User: The target is an AsnC family transcriptional regulator from Pseudomonadota.

Target sequence: MENETPVIDDIDRRILVLLQSDASLPCSKIASEVGLSQPQCWRRIQQFRRDGWISGVVALLDRTKLGVGTQLFVHVRVNKKDPTSIAEFSRAIRELPEVLECHAILGAFDFMLRVVVPDIDAYHRFHFDKLDHVPHIREVRCMTSVAQVKYTTSLPLM

Starting minibinder sequence: SPVEVPFSEVKAFAKRLKSSLKKAGISPYPKSFEMTVIRDEKEKVLRISATYDGITLKEVLKLN

The predicted pose of the binder on its target:
């Protein structure tokens, strides 16, 4: 059976723009902004959730206020690239809460990680107590993010 | 099999780092940091090159 991706109309797009900027908006306010009745708007929002257009709802927390303000980008080169070895590496990475993202890339390095820690001393402990135990690592090159110039979760909707 | 850096080597590295930063007149809390760690299986060591606000330290840590 073929899954057909639902077509979103212009009203749907406007609802999603509002929701991705502030998901706590009351349905009544969204409905007013887009020219729907509250029940019509509610049904559209529930459909977005059922169809997977809305993948999740989370709070965005301030890393600095919560004591994990140091961010690093970490490039990793592995010495074994067969599917089994990559699966072992990936499984180990998924268990590290300090790693917020891990991307397979093409180039001199095989993976790029985004890591958050309290400070550079904490990164050293993370590196040697945890990251160094991940299988198949040949080389790690990390660098601090000295300034986060832009960060957004908002997708450009057309 | 897993090969790990002994805890004593990690402590010694941290101590040398603080001392080297102090001798260079650098804050113990640098603004920028980069580090390269290369696992040398033949010699059973980690080769570390770490740069703190433009000052580079090189270390070799033994693997078990």
């Amino acid at each position: 059976m073929e899954n057909e991706t639902p077509v979103i109309d212009d009203i749907d797009r406007r609802i999603l723009v509002l929701l991705q900027s502030d998901a706590s908006l009351p349905c009544s306010k969204i409905a007013s902004e887009v020219g729907l009745s509250q029940p019509q708007c509610w049904r559209r929002i529930q459909q977005f959730r059922r169809d997977g257009w809305i993948s999740g709802v989370v709070a965005l927390l301030d890393r600095t206020k919560l004591g994990v303000g140091t961010q690093l980008f970490v490039h990793v080169r592995v010495n074994k690239k067969d599917p089994t070895s990559i699966a072992e590496f990936s499984r180990a990475i998924r268990e590290l809460p300090e790693v917020l993202e891990c991307h397979a890339i093409l180039g001199a390095f095989d993976f790029m990680l985004r890591v958050v820690v309290p400070d550079i001393d904490a990164y050293h402990r993370f590196h040697f107590d945890k990251l160094d135990h991940v299988p198949h690592i040949r080389e790690v090159r990390c660098m601090t993010s000295v300034a986060q110039v832009k960060y957004t979760t908002s997708l450009p909707l057309m | 099999s897993p090969v790990e850096v002994p805890f004593s080597e990690v402590k010694a590295f941290a101590k040398r780092l603080k001392s080297s930063l102090k001798k260079a007149g650098i804050s113990p809390y640098p603004k920028s940091f980069e580090m390269t760690v290369i696992r040398d299986e033949k010699e059973k060591v980690l080769r570390i090159s770490a740069t703190y606000d433009g000052i580079t330290l090189k270390e070799v840590l033994k693997l078990n």

Model: Every structure and change in binding described here is predicted, not measured.

User: By your best estimate, does M35Q strengthen, weaken or preserve binding?

Model: It weakens it, by this estimate. The binder's Met35, on its second strand, rests against the target's Tyr123, His124 and His127 and pairs backbones with Cys142. The mutant cannot be placed reliably, but polar glutamine probably suits that aromatic patch poorly. The starting design remains the current lead.

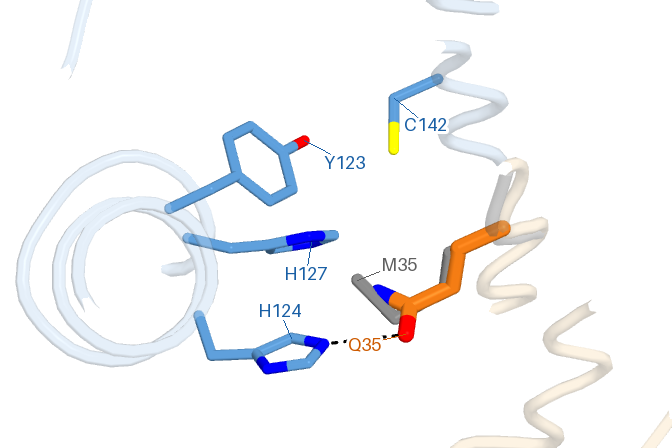
M35Q, with the old side chain gray, the new one orange and target Tyr123, His124, His127 and Cys142 blue. Throughout, dashed lines are the polar contacts of just the one model drawn; the discussion ignores those that don't recur across predictions.

User: Characterise the effect of R39Y on binding.

Model: Neutral: predicted binding is about the same, so the swap is not kept. The binder's Arg39, on the second strand, forms a salt bridge with target Asp132. Tyrosine keeps the backbone bond to target Arg138, hydrogen-bonds to His127 and Asp132, and touches Ile137 and Val140, which may offset the lost charge pair.

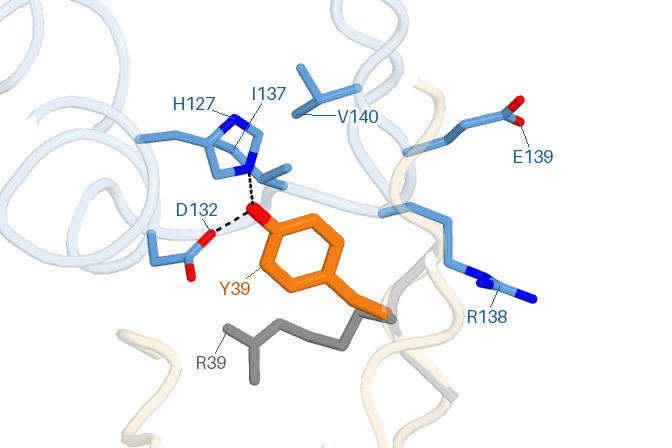
R39Y beside target His127, Asp132, Ile137, Arg138, Glu139 and Val140.

User: If F33Y/I38E goes into the binder, is the complex more or less stable?

Model: Less stable, as modelled. On the current lead's second strand, Phe33 nestles among target Leu72, Ile120, Tyr123, His124, Cys142 and Thr144, while Ile38 lies against target Glu139. The mutant's placement is uncertain. A buried hydroxyl or repulsion between glutamates could be responsible.

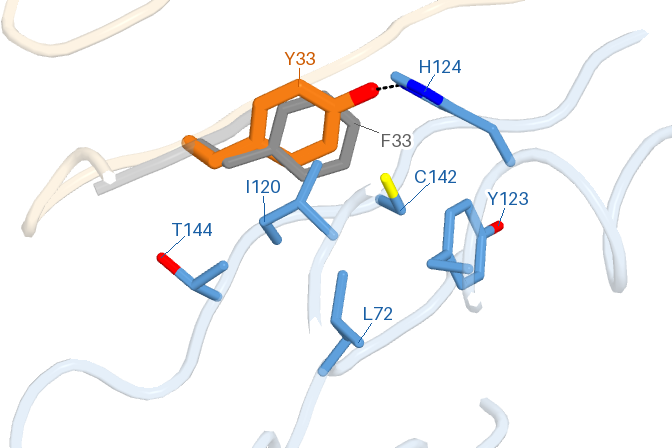
F33Y among target Leu72, Ile120, Tyr123, His124, Cys142 and Thr144.

User: Is the R39L mutant predicted to be the better binder?

Model: No, it is predicted comparable, and the current lead stands. Leucine gives up the salt bridge to target Asp132 but retains backbone pairing with Arg138. This suggests that the backbone matters more than the charge here.

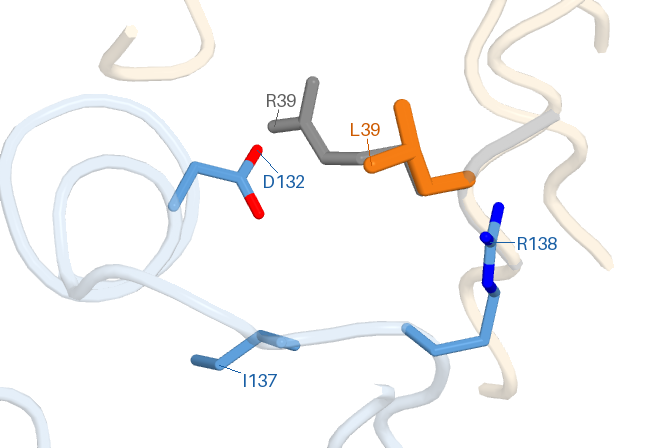
R39L near target Asp132, Ile137 and Arg138.

User: Should I prioritize S32H/F33N when choosing which binders to make?

Model: No, deprioritize it; predicted binding falls sharply. The binder's loop residue Ser32 only grazes target Thr144 and Val146, whereas Phe33 fills a largely hydrophobic pocket. No dependable arrangement emerges for the mutant. Losing the ring is the likelier cause, though this pair cannot separate the swaps.

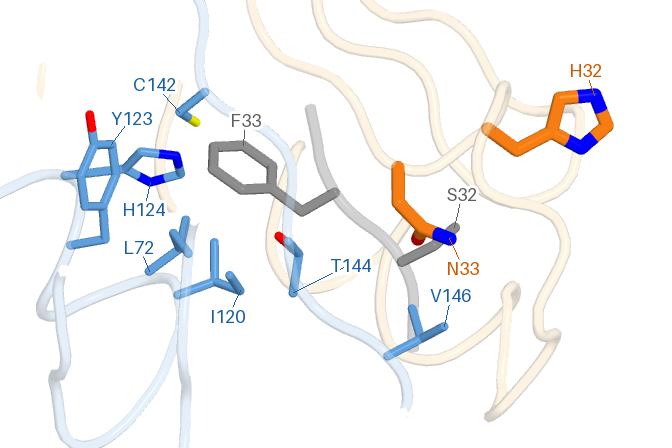
S32H/F33N with target residues including Leu72, Ile120, Tyr123, Thr144 and Val146.

User: What's the effect of Y52H on binding?

Model: Negative, by prediction. The binder's Tyr52, on the third strand, leans on target His124 and hydrogen-bonds to it. The mutant's contacts are unresolved, but the shorter histidine may fail to reach that partner.

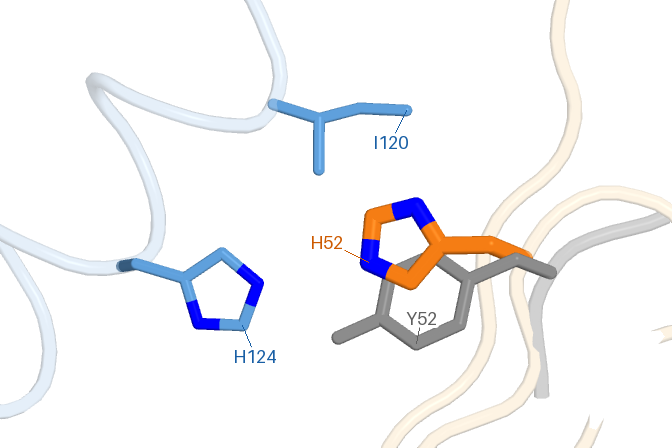
Y52H beside target Ile120 and His124.

User: Would you estimate that Y29K/I55L strengthens, weakens or preserves binding?

Model: It strengthens it, by this estimate, and the mutant becomes the current lead. Both positions lie in binder loops with no lasting target contact before or after. The contacts do not explain the gain, and neither swap can be credited alone.

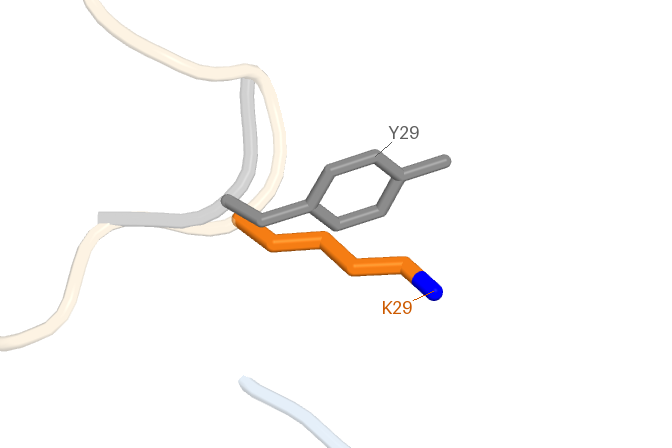
Y29K, with no target residue close enough to draw.

User: Characterise what S32N/F33H does to binding.

Model: Neutral: computed binding roughly matches the current lead, so neither swap is kept. Binder position 32 still just brushes the target. His33 keeps the backbone bonds to target Thr144 and the contact with Ile120, but loses the other pocket packing, and binder Phe13 leaves target His124. A new hydrogen bond from His33 to target His124 may compensate.

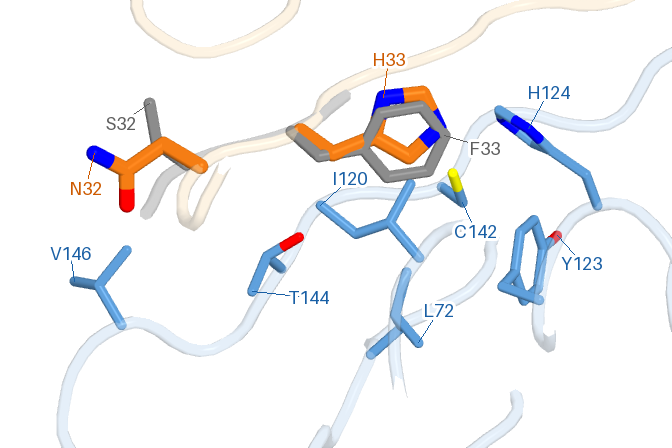
S32N/F33H with target residues including Ile120, His124, Thr144 and Val146.

User: With E34F in the binder, is the complex more or less stable?

Model: Less stable, in the prediction. The binder's Glu34, on the second strand, lies against target Met143. Phenylalanine keeps that contact and adds target Arg141, so the packing does not explain the loss. Glutamate may simply be a better neighbour for that positive charge.

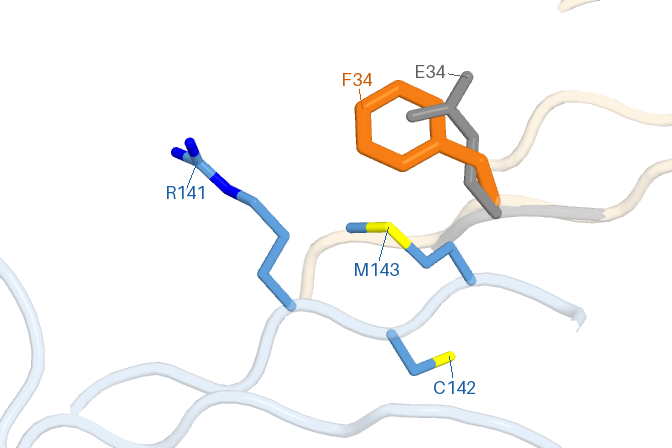
E34F beside target Arg141, Cys142 and Met143.

User: Is the A14M mutant predicted to bind better?

Model: Yes, it is predicted better, and the swap joins the current lead. Ala14, in the binder's first helix, makes no consistent target contact, while methionine reaches target His124. Its long, flexible side chain plausibly fills a gap between the two helices.

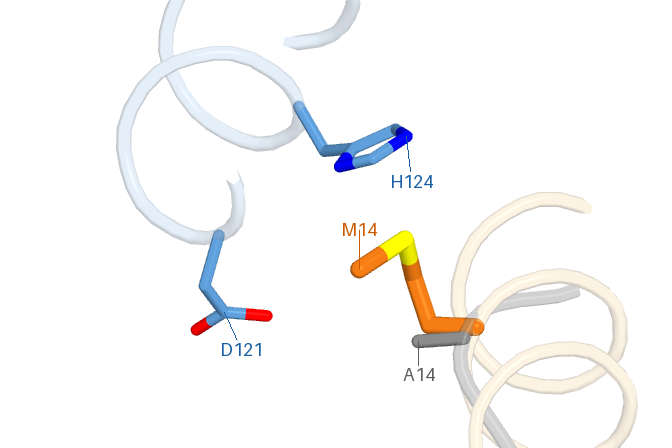
A14M near target Asp121 and His124.

User: Should S1G be a priority?

Model: There is no particular reason; expected binding is about unchanged, and the current lead stays. Neither serine nor glycine engages the target from the binder's N-terminal loop.

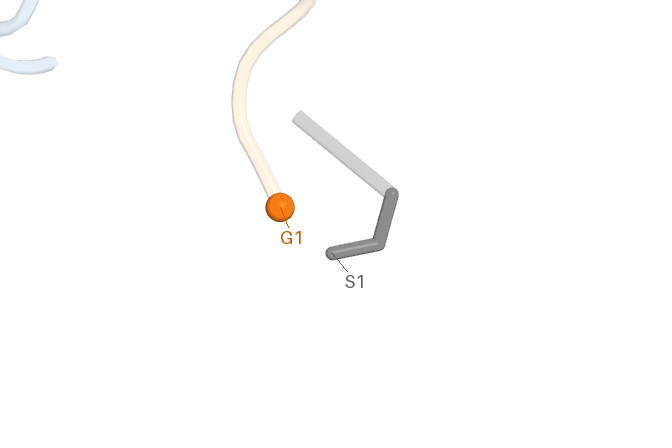
S1G, with the old binder laid onto the new pose and no target residue near enough to draw.

User: What does V5N/V37L do to binding?

Model: Negative, and strongly so in the prediction. On the binder's first strand, Asn5 loses valine's faint touch on target Asp132. On the second, Leu37 keeps target His127 and the backbone bond to Val140, adding packing against Phe128 and Val140. However, binder Glu4, Phe13 and Pro30 lose their contacts with target His133, Phe128 and Ile120, respectively. The bulkier leucine may shift the binder, but either swap could be at fault.

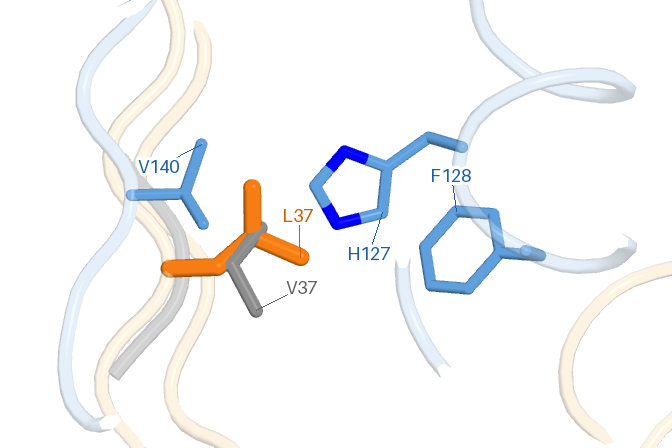
V37L beside target His127, Phe128 and Val140.

User: What is your best estimate for F33N alone: does it strengthen, weaken or preserve binding?

Model: It greatly weakens it, by this estimate. The binder's Asn33 retains the backbone bonds to target Thr144 and adds a side-chain bond there, but packs only against Ile120, which binder Pro30 no longer touches. Since histidine is tolerated alongside S32N, the pocket seems to want a suitably sized ring.

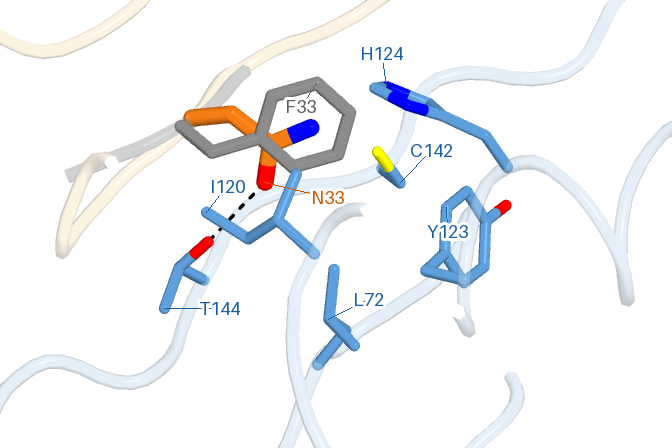
F33N among target Leu72, Ile120, Tyr123, His124, Cys142 and Thr144.

User: How would you characterise the effect of K18Q/K31M?

Model: Unfavourable: predicted binding suffers. Lys18, in the binder's first helix, lightly touches target Asp121, and glutamine loses that contact. Binder loop position 31 skims target Thr144 and Val146 with either residue. Lost attraction to Asp121 is a possible cause, but the swaps are not separated.

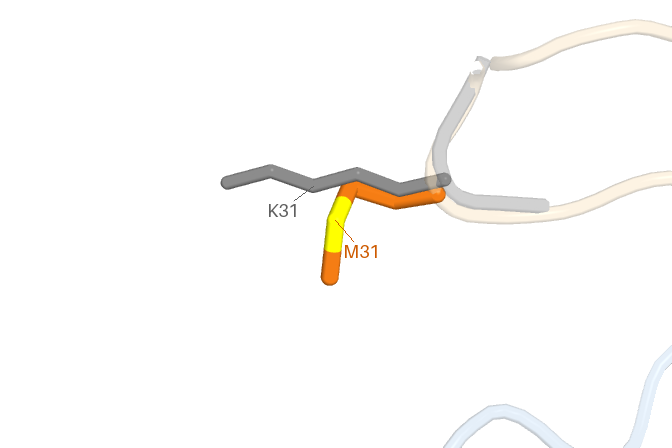
K31M, with no target residue within drawing range.

User: Would V10W/I38E make the complex more or less stable?

Model: Less stable, as computed. In the binder's first helix, Trp10 keeps valine's contact with target Phe128 and adds packing and a hydrogen bond at target His124. Binder Glu38 gains a salt bridge with target Arg138, but puts its negative charge near Glu139, where isoleucine formerly rested. That repulsion, or tryptophan's bulk, may outweigh the additions.

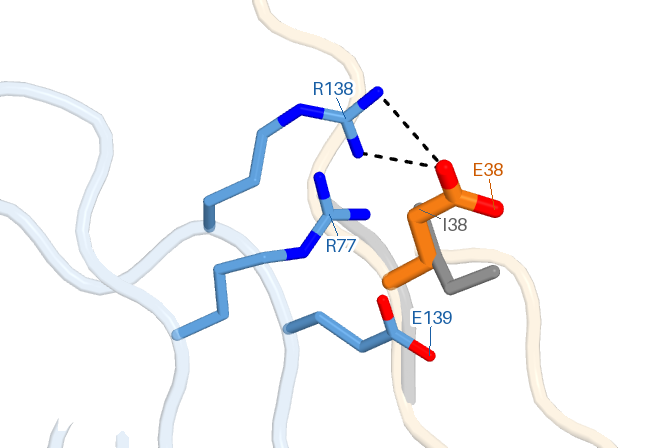
I38E near target Arg77, Arg138 and Glu139.

User: Is Y52N predicted to give the better binder?

Model: No, it is predicted far worse. Asparagine loses both the packing and the hydrogen bond with target His124. Binder Phe13 also comes off target Phe128, while binder Met35 gains that contact. Together with Y52H, this suggests that tyrosine's reach and ring are hard to replace with a shorter polar group.

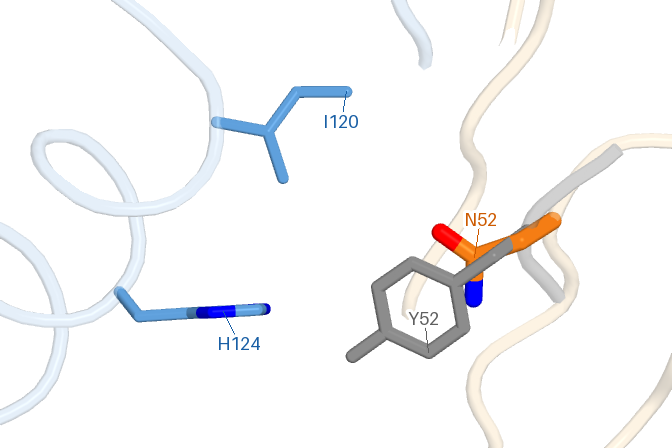
Y52N beside target Ile120 and His124.

User: Should I prioritize making T51I?

Model: Yes, prioritize it; predicted binding rises greatly, and it becomes the current lead. Position 51, on the binder's third strand, has no stable target contact with either residue. Elsewhere, binder Met14 moves from target His124 to Arg125 and Phe128, and binder Lys18 settles against target Asp121. Binder Glu4 and Phe33 lose target His133 and His124, respectively. The benefit seems indirect, perhaps through internal packing that repositions the first helix.

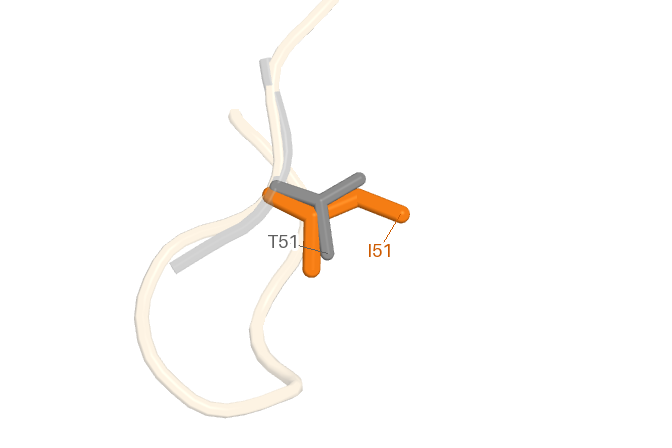
T51I, with no target residue close enough to show.

User: Which design is best overall?

Model: The one carrying A14M/Y29K/T51I/I55L, which is predicted to bind far better than the start and has a confidently modelled interface.

Final sequence: SPVEVPFSEVKAFMKRLKSSLKKAGISPKPKSFEMTVIRDEKEKVLRISAIYDGLTLKEVLKLN

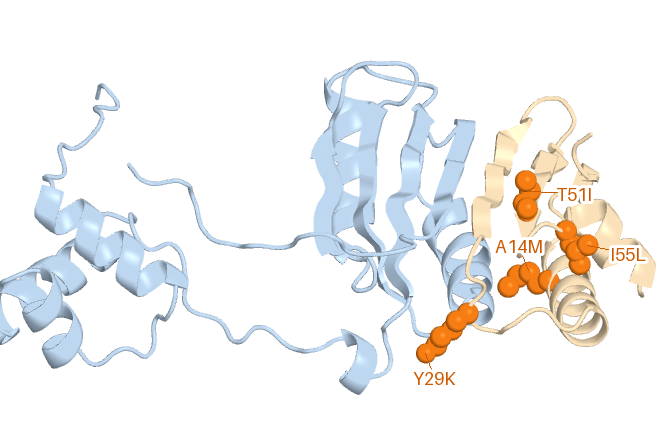
The final complex, with the target pale blue, the binder pale orange and side chains that differ from the start as orange spheres.

User: What does this target want from a binder?

Model: The predictions favor a strand whose positions 33, 35, 37 and 39 pair backbones with target Thr144, Cys142, Val140 and Arg138. They favor a ring such as phenylalanine at 33 and nonpolar methionine at 35, while 39 accepts arginine, tyrosine or leucine.

Against the target's helix, they favor binder Tyr52 bonding to target His124, and hydrophobic side chains at binder positions 10, 13, 14, 35, 37, 46 and 48 around target Phe128, with methionine preferred to alanine at 14. Binder Lys18 adds a salt bridge to target Asp121. Ile51 and the Lys29/Leu55 pair also help, apparently indirectly.

The predictions argue against asparagine at 33, shorter polar residues at 52, glutamine at 35 and phenylalanine at 34. Glutamate at 38 and extra bulk at 10 or 37 are suspect too, though each appears only alongside another swap.